# Editing an antibody Fv against a YdhG-like protein

## The starting design

The target is a YdhG-like domain-containing protein from Actinomycetes, possibly a single domain of it, and the binder is an antibody Fv.

Target: MTMNRNSEVDAFMETVGHPQKEAVEYLRAVILEAEPELTEQVKWNAPSFCRDGTDRITFQLKSRDVQLIFHRGVAVKDDAATFSFEDPSGLLKWRTADRGLVTFKDLDDIKAHEEAFVGLVGRWVRA

Starting design: VH: EVQLVESGAEVKKPGSSVKVSCKASGGSFGSYQYSWVRQAPGQGLEWMGGITLYLGTTNYAQKFQGRVTITADRSTSTVYMELSGLRSEDTAVYYCARGPHPDEDTYEGLWGRGTLVTVSS VL: QSVLTQPPSASGTPGQRVTISCSGSSSNIGGSSVYWYQQLPGTAPKLLIYRNNKRPSGVPDRFSGSKSGTSASLAISGLRSEDEADYYCATWDNRILDFVFGGGTKLTVL

Structure prediction before any mutation:
Amino acid sequence: MTMNRNSEVDAFMETVGHPQKEAVEYLRAVILEAEPELTEQVKWNAPSFCRDGTDRITFQLKSRDVQLIFHRGVAVKDDAATFSFEDPSGLLKWRTADRGLVTFKDLDDIKAHEEAFVGLVGRWVRA
Amino acid sequence: EVQLVESGAEVKKPGSSVKVSCKASGGSFGSYQYSWVRQAPGQGLEWMGGITLYLGTTNYAQKFQGRVTITADRSTSTVYMELSGLRSEDTAVYYCARGPHPDEDTYEGLWGRGTLVTVSS
Amino acid sequence: QSVLTQPPSASGTPGQRVTISCSGSSSNIGGSSVYWYQQLPGTAPKLLIYRNNKRPSGVPDRFSGSKSGTSASLAISGLRSEDEADYYCATWDNRILDFVFGGGTKLTVL
């Protein structure tokens, strides 16, 4: 049982119209179990995971794939252009200096990379 | 104080495209979501889509998918909506609107004045 | 055809209370925040209510919003002639992943 689960996000997910809904829910559970200090909320019409009051990982539900946006919150950071984060897994595909995407095709793809993904999440939310 | 200023009215031929601009005054342009809403004469409001600047994502209403493109220029704090393959039923006032700041409890509900686009056959 | 259903018209006399309904489903009103907009003739829409029942600064408290199940209501107490306008409910629909407006209600003050 994860204490960081949010019933409002549960209710949101009950009605979501995503073709990979089962995979999204699986990945949501993986994130919450891996990082008990994360909280979750519905923000930007998607599940979003917060640490220390800042959203750090947010689902992109309009994609046909299972996508997560790794980011540092809404405010533009002073150090965005010089931000550095090492991802040896290669899962994180950078869109800007401090924002990137992780994409999985389906549930099997998530399971195949789960260990590396859990490691990535832990390093990211502490960066 | 903060305003959304849209480009001027346009008259277009069927089959052409139109691109409407919406300039946001004030700071924090990148911290918001912006939407486009249209209203045909005598009709209700119709969501066309939006752009979430801090995530770099767009969402287009199903009705307009394939015809609408929403973009932004951070250097000029301007959001654009381009609608292609224009038909007479696309004659409408086109509004831009700014969504709430995701970290704030209050919401002002900023809307542009609207841009009339007339598609004349 | 609108995902959110509103009556096409409503009326009241000055001083009365009028309620405008907005019917939806579990994928929209049931799980997402409801917004209400006022549109005076010839003008852009104006936000009246956000997050079901909150008012922006400058909106008088005689405008109130509520939500129960898959339905929402806008109530206008102390009706005034300047309240004659079109009123729209709106919300996010989680099934189609779009923002949706109701068809609108034309309020006449008699």

Binder residues carry H: for the heavy chain or L: for the light chain, numbered sequentially along each; residues without a prefix are the target's. All structures and binding outcomes here are computed, not measured.

CDR-H2 supplies a hydrophobic tip: H:Y54 lies against W44 and V74, and H:L55 against W44, I69 and H71. In CDR-H3, H:P102 rests on K43, W44 and V74, while H:D103 forms a salt bridge with K43.

The target's K62 sits between the chains, hydrogen-bonded to H:N59, flanked by L:L97 and paired with L:D98. Elsewhere in CDR-L3, L:W92 covers N45 and L:N94 meets F12, T15, V16 and G17.

This design is the first baseline. Each round edits the baseline and is compared with it.

## Round 1: L:S26T + L:L97G

The predicted effect is strongly negative, and the baseline stays. L:S26 only grazes T15, whereas L:L97 lies against K62. The variant has no reliable pose to inspect, but glycine removes a nonpolar side chain and loosens the backbone, making it the likelier cause.

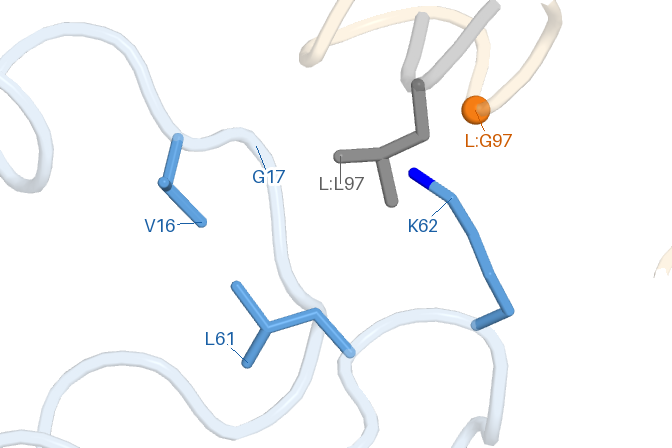
L:L97G near V16, G17, L61 and K62, with the old side chain gray, the new one orange and target residues blue. The close-ups each come from a single predicted structure, whose polar contacts are dashed; some don't hold up in repeat predictions, and the text doesn't count them.

## Round 2: H:S31G + L:D98N

Computed binding goes down sharply, so neither edit is kept. H:S31 skims V74 and A75, while L:D98 provides the salt bridge to K62. No dependable complex emerges. Asparagine keeps aspartate's shape without its charge, which may leave the lysine poorly compensated.

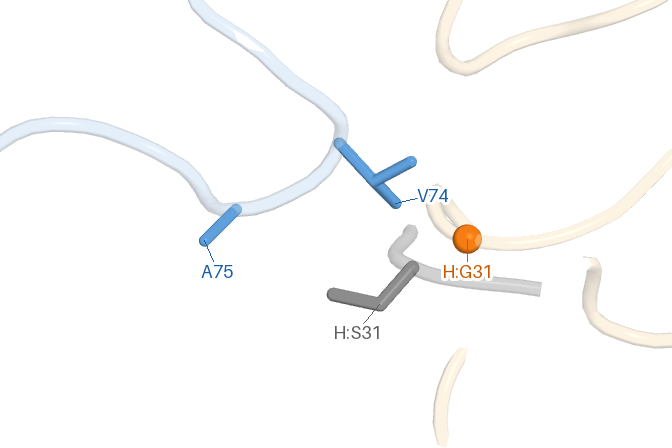
H:S31G beside V74 and A75.

## Round 3: H:S31N + L:W92Y

This pair is predicted to impair binding severely and is dropped. The model cannot place the variant with any certainty. Tyrosine offers N45 a smaller ring than tryptophan does, and asparagine adds bulk near V74; either could matter.

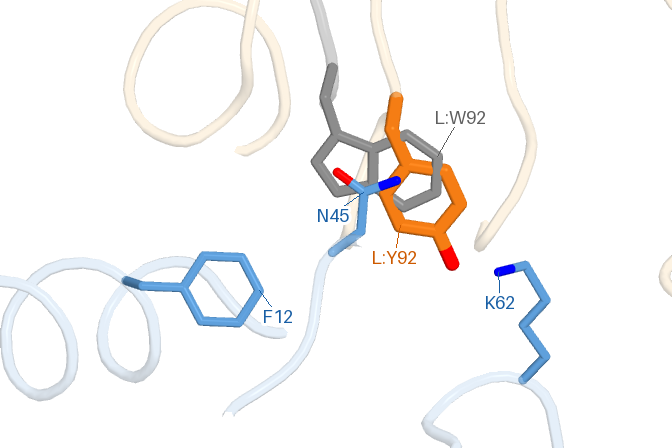
L:W92Y with F12, N45 and K62.

## Round 4: H:N59W + L:L97H

Again the predicted effect is strongly negative, leaving the baseline unchanged. Both original residues touch K62. Tryptophan cannot accept a hydrogen bond as asparagine does, and histidine is more polar than leucine. Disturbing the lysine's surroundings is a plausible explanation, though there is no trustworthy pose to check.

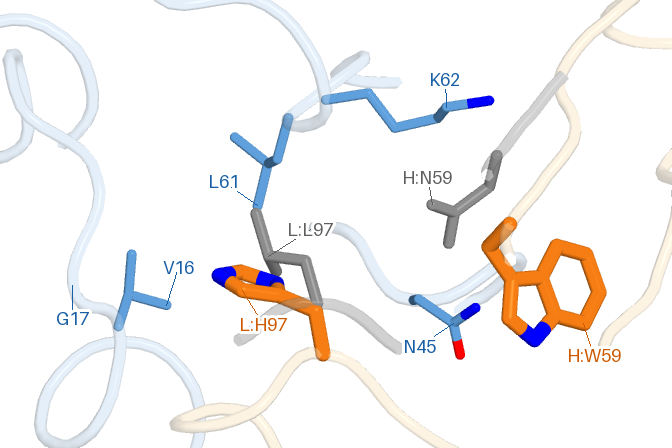
L:L97H + H:N59W among V16, G17, N45, L61 and K62.

## Round 5: H:Y54F + L:G31A

Computed binding goes up substantially, and this becomes the baseline. H:F54 keeps the ring against W44 and V74 but loses tyrosine's hydrogen bond to W44. The backbone bond to R99 passes from H:54 to H:L55, which also reaches T58.

L:A31 brushes T15, where glycine made no steady contact, and L:L97 gains L61 while L:N94 loses V16. A purely nonpolar ring may seat the loop better, although the alanine could share the credit.

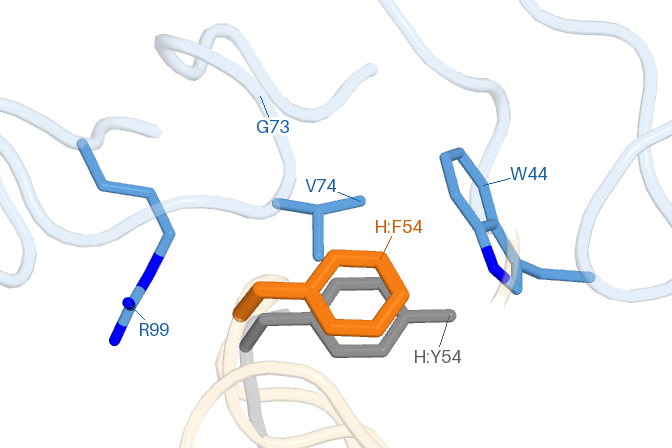
H:Y54F with W44, G73, V74 and R99.

## Round 6: H:N59K + L:S26F + L:N94D

These edits are predicted to impair binding greatly, and none is retained. No reliable pose results. H:K59 would put a positive charge beside K62, L:F26 adds bulk near T15, and L:D94 lacks the amide donor that presumably bonds to the F12 backbone.

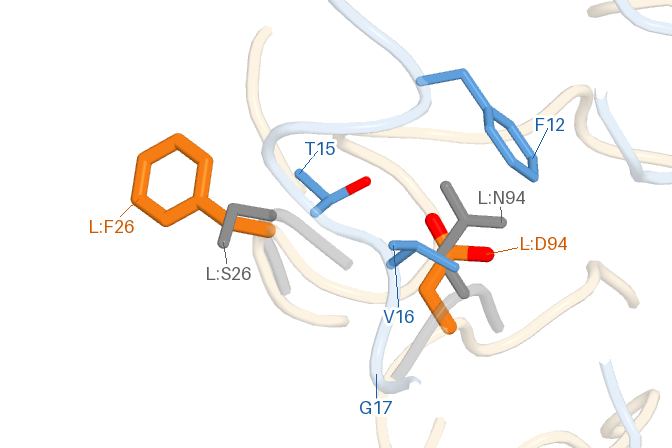
L:N94D + L:S26F laid onto the earlier design's pose, near F12, T15, V16 and G17.

## Round 7: H:S31I + H:L55T

Computed binding falls steeply, so the baseline holds. H:L55 spans W44, T58, I69 and H71; threonine keeps only I69, and its backbone bonds to R95 instead of R99. The binder shifts, with H:F54 moving onto H71, G73 and R99, while H:I31 merely grazes V74. Threonine seems too short to fill leucine's place.

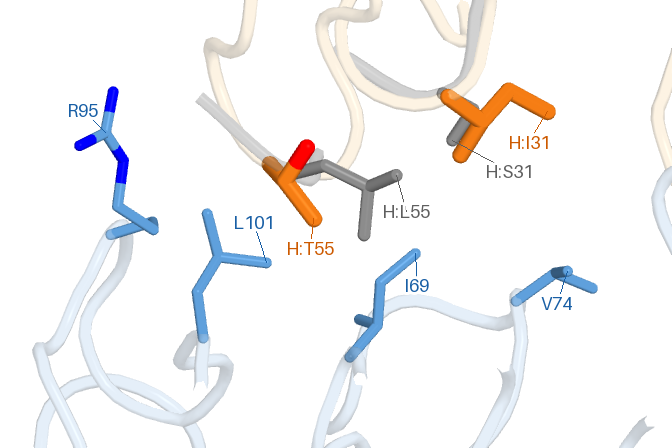
H:L55T + H:S31I near I69, V74, R95 and L101, with the old binder laid onto the new pose.

## Round 8: H:L55V + H:N59Y

The predicted effect is large and negative, and the pair is discarded. H:V55 touches I69, R95 and R99 in a displaced pose, losing W44, T58 and H71. H:Y59 still lies against K62 but without the hydrogen bond. Valine is nonpolar yet slips much as threonine does, suggesting that leucine's length and shape matter.

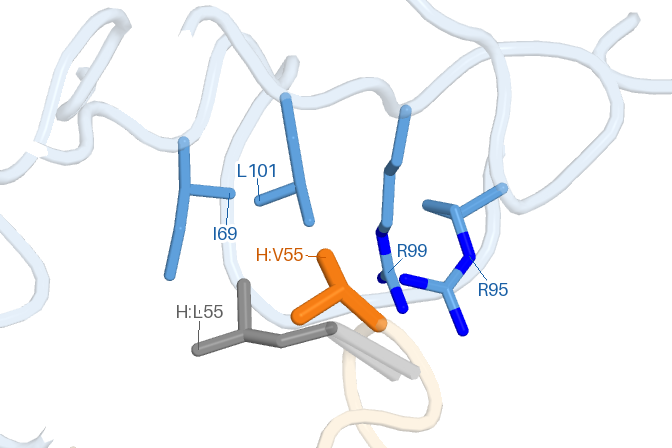
H:L55V near I69, R95, R99 and L101, with the old binder laid onto the new pose.

## Round 9: H:G30S + H:H101E

The pair is predicted to improve binding and is carried forward. H:30 trades a faint touch on V74 for one on V76, and H:101 has no steady contact before or after. H:L55 even loses T58, and H:P102 loses W44. The contacts do not explain this gain.

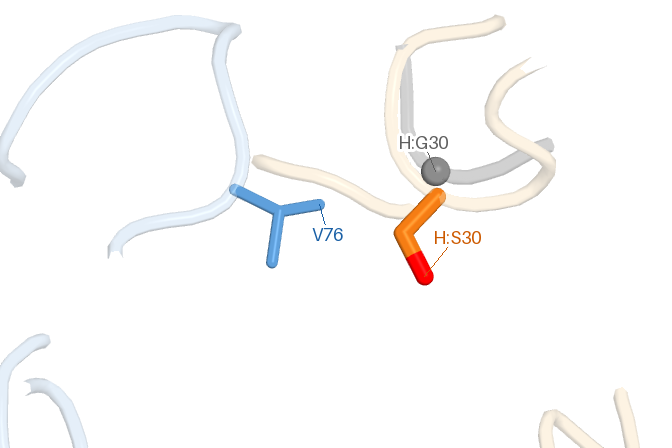
H:G30S beside V76.

## Round 10: H:T58I + L:N94T

Computed binding is essentially unchanged, so the baseline stays. H:58 only skims Q60 in either form. L:T94 preserves the hydrogen bonds to T15 and G17, swaps the bond to the F12 backbone for one to the T15 backbone, and picks up V16. A small, neutral polar residue apparently substitutes adequately here.

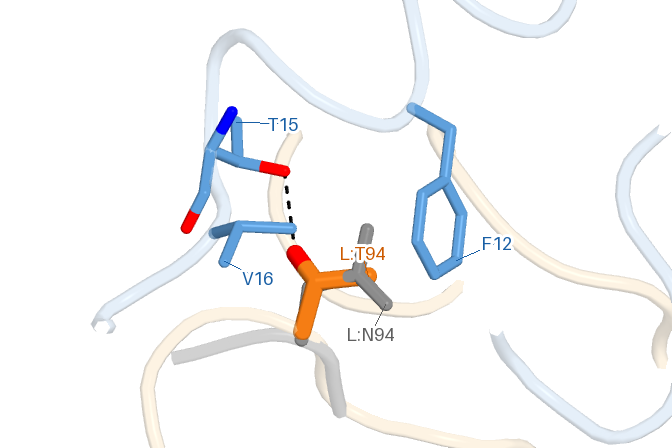
L:N94T with F12, T15 and V16.

## Round 11: H:S31E + H:Q33E

The predicted effect is strongly negative, and both edits are rejected. In the baseline, H:S31 bonds to the V74 backbone and H:Q33 grazes W44. Now H:E31 lies against V74 with a backbone bond to W44, and H:E33 forms a salt bridge with K62. However, the binder moves, and H:L55 loses W44 and its bond to R99. The new ion pair seems to come at the anchor's expense.

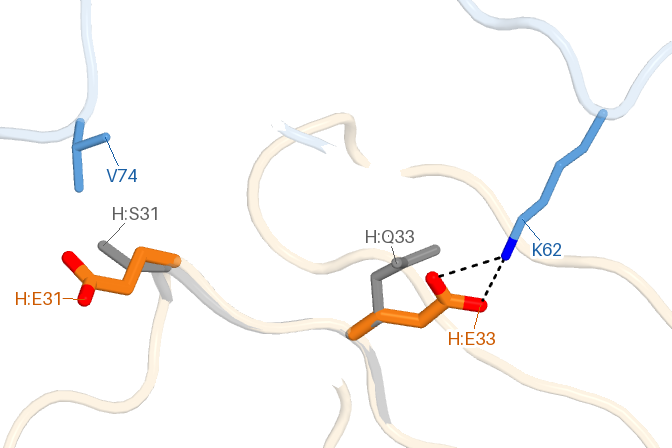
H:S31E + H:Q33E near K62 and V74, with the old binder laid onto the new pose.

## Round 12: H:P102G + H:T106K + L:L97F

Computed binding goes up, and all three edits enter the baseline. L:F97 retains leucine's contacts with L61 and K62 and extends to V16. H:G102 gives up proline's contact with V74 but makes a backbone hydrogen bond to W44, and neighbouring H:D103 recovers its salt bridge with K43. H:106 stays clear of the target.

H:S31 and L:N94 lose their bonds to the V74 and F12 backbones. Fuller nonpolar coverage and a freer CDR-H3 may outweigh this, but their contributions cannot be separated.

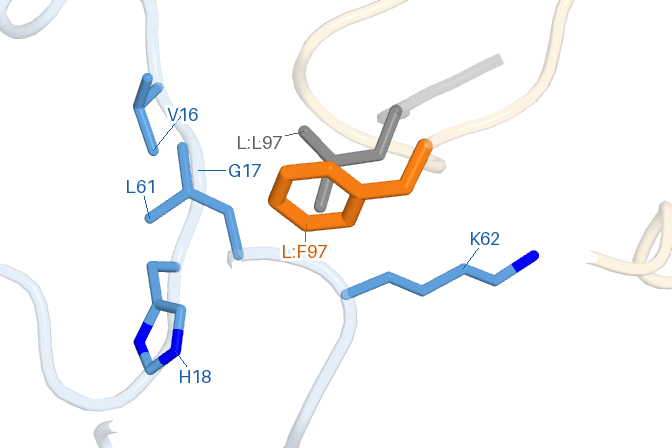
L:L97F among V16, G17, H18, L61 and K62.

## Round 13: H:S31E + H:T57I + H:G109E

This combination is predicted to impair binding heavily and is not kept. H:E31 presses on V74, which serine only skims, H:I57 leaves threonine's place on I69, and H:109 remains out of contact. As the pose shifts, H:L55 loses W44, H71 and R99. The echo of round 11 casts suspicion on H:S31E.

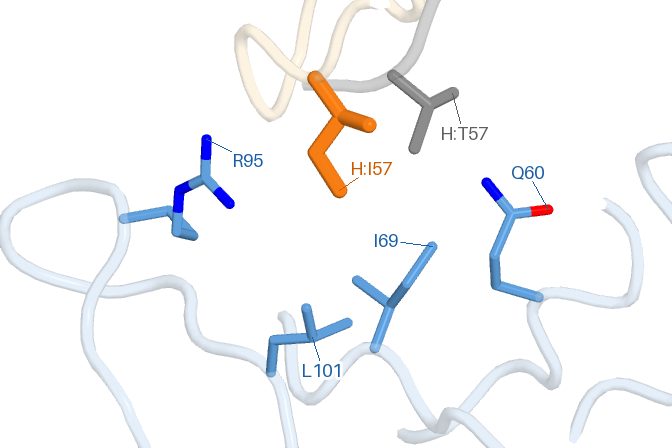
H:T57I with Q60, I69, R95 and L101.

## Round 14: H:P100L + L:N94T

Computed binding goes down, and the baseline stands. L:T94 keeps asparagine's contacts and adds to those with T15. H:100 has no steady target contact as either residue, yet H:G102 loses its bond to W44. Since L:N94T was tolerated earlier, the proline may help by holding CDR-H3 in shape.

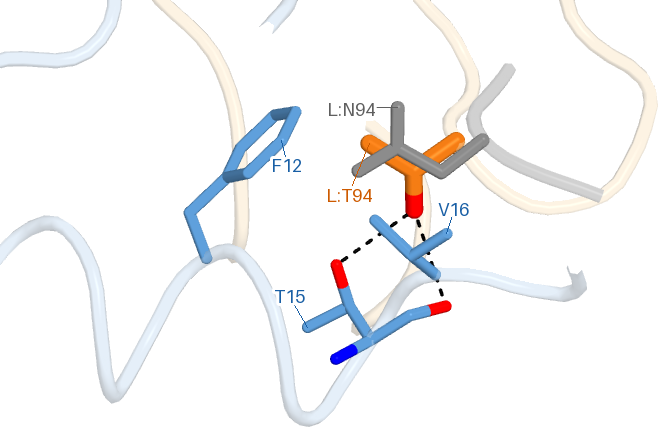
L:N94T against F12, T15 and V16.

## Round 15: H:T57I + L:N94T

The predicted effect is neutral, and the baseline is retained. H:57 exchanges I69 for Q60, while L:T94 again maintains the bonds to T15 and G17. Isoleucine thus appears acceptable at H:57, pointing to the other edits as the trouble in round 13.

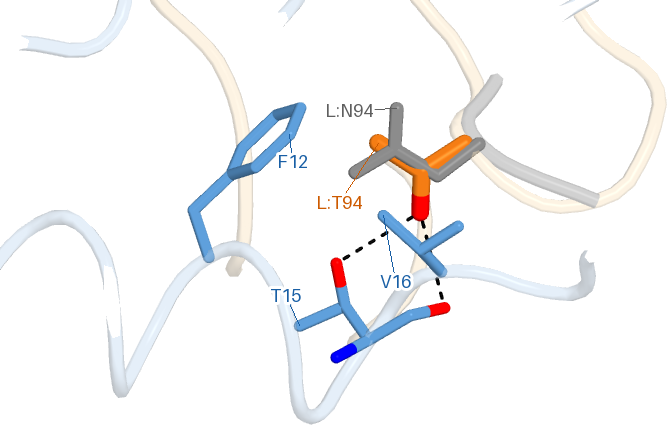
L:N94T alongside F12, T15 and V16.

## Round 16: H:Q33E + L:N94T

Computed binding drops sharply, and the pair is set aside. H:E33 again bridges to K62 in a shifted pose. H:F54 loses V74, H:L55 loses W44 and H71, and L:T94 forfeits the hydrogen bonds at its position, just brushing G17 and P19. Given the threonine's earlier tolerance, the glutamate is probably responsible.

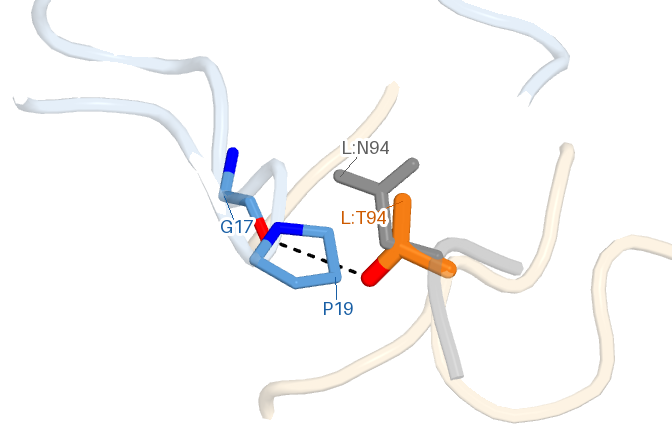
L:N94T near G17 and P19, with the old binder laid onto the new pose.

## The final design

The best design comes from round 12 and carries H:G30S + H:Y54F + H:H101E + H:P102G + H:T106K + L:G31A + L:L97F. Its interface is modelled confidently, and it is predicted to bind far better than the start.

Final design: VH: EVQLVESGAEVKKPGSSVKVSCKASGGSFSSYQYSWVRQAPGQGLEWMGGITLFLGTTNYAQKFQGRVTITADRSTSTVYMELSGLRSEDTAVYYCARGPEGDEDKYEGLWGRGTLVTVSS VL: QSVLTQPPSASGTPGQRVTISCSGSSSNIGASSVYWYQQLPGTAPKLLIYRNNKRPSGVPDRFSGSKSGTSASLAISGLRSEDEADYYCATWDNRIFDFVFGGGTKLTVL

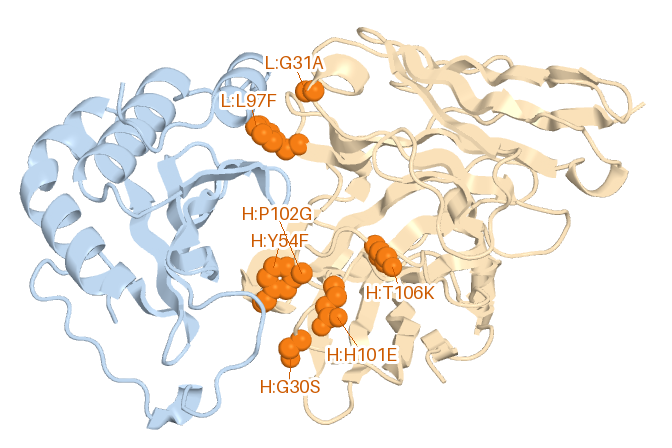
The whole final complex, target pale blue and binder pale orange, with side chains that differ from the start as orange spheres.

## What this target wants

With the caveat that edits always came in groups, the predictions favor a nonpolar CDR-H2 tip: phenylalanine at H:54 against W44 and V74, and leucine at H:55 across W44, T58, I69 and H71. Around K62, they favor asparagine at H:59, an acid at L:98 and a large hydrophobic residue at L:97, where phenylalanine also covers V16 and L61.

A neutral hydrogen-bonding residue, asparagine or threonine, suits L:94 beside T15 and G17. The best model also keeps L:W92 on N45, proline at H:100, and glycine at H:102 next to the salt bridge from H:D103 to K43.

The predictions argue against shortening H:L55, replacing H:S31, or putting bulk or positive charge at H:59. They also disfavor glutamate at H:33, whose extra salt bridge comes with a displaced hydrophobic anchor.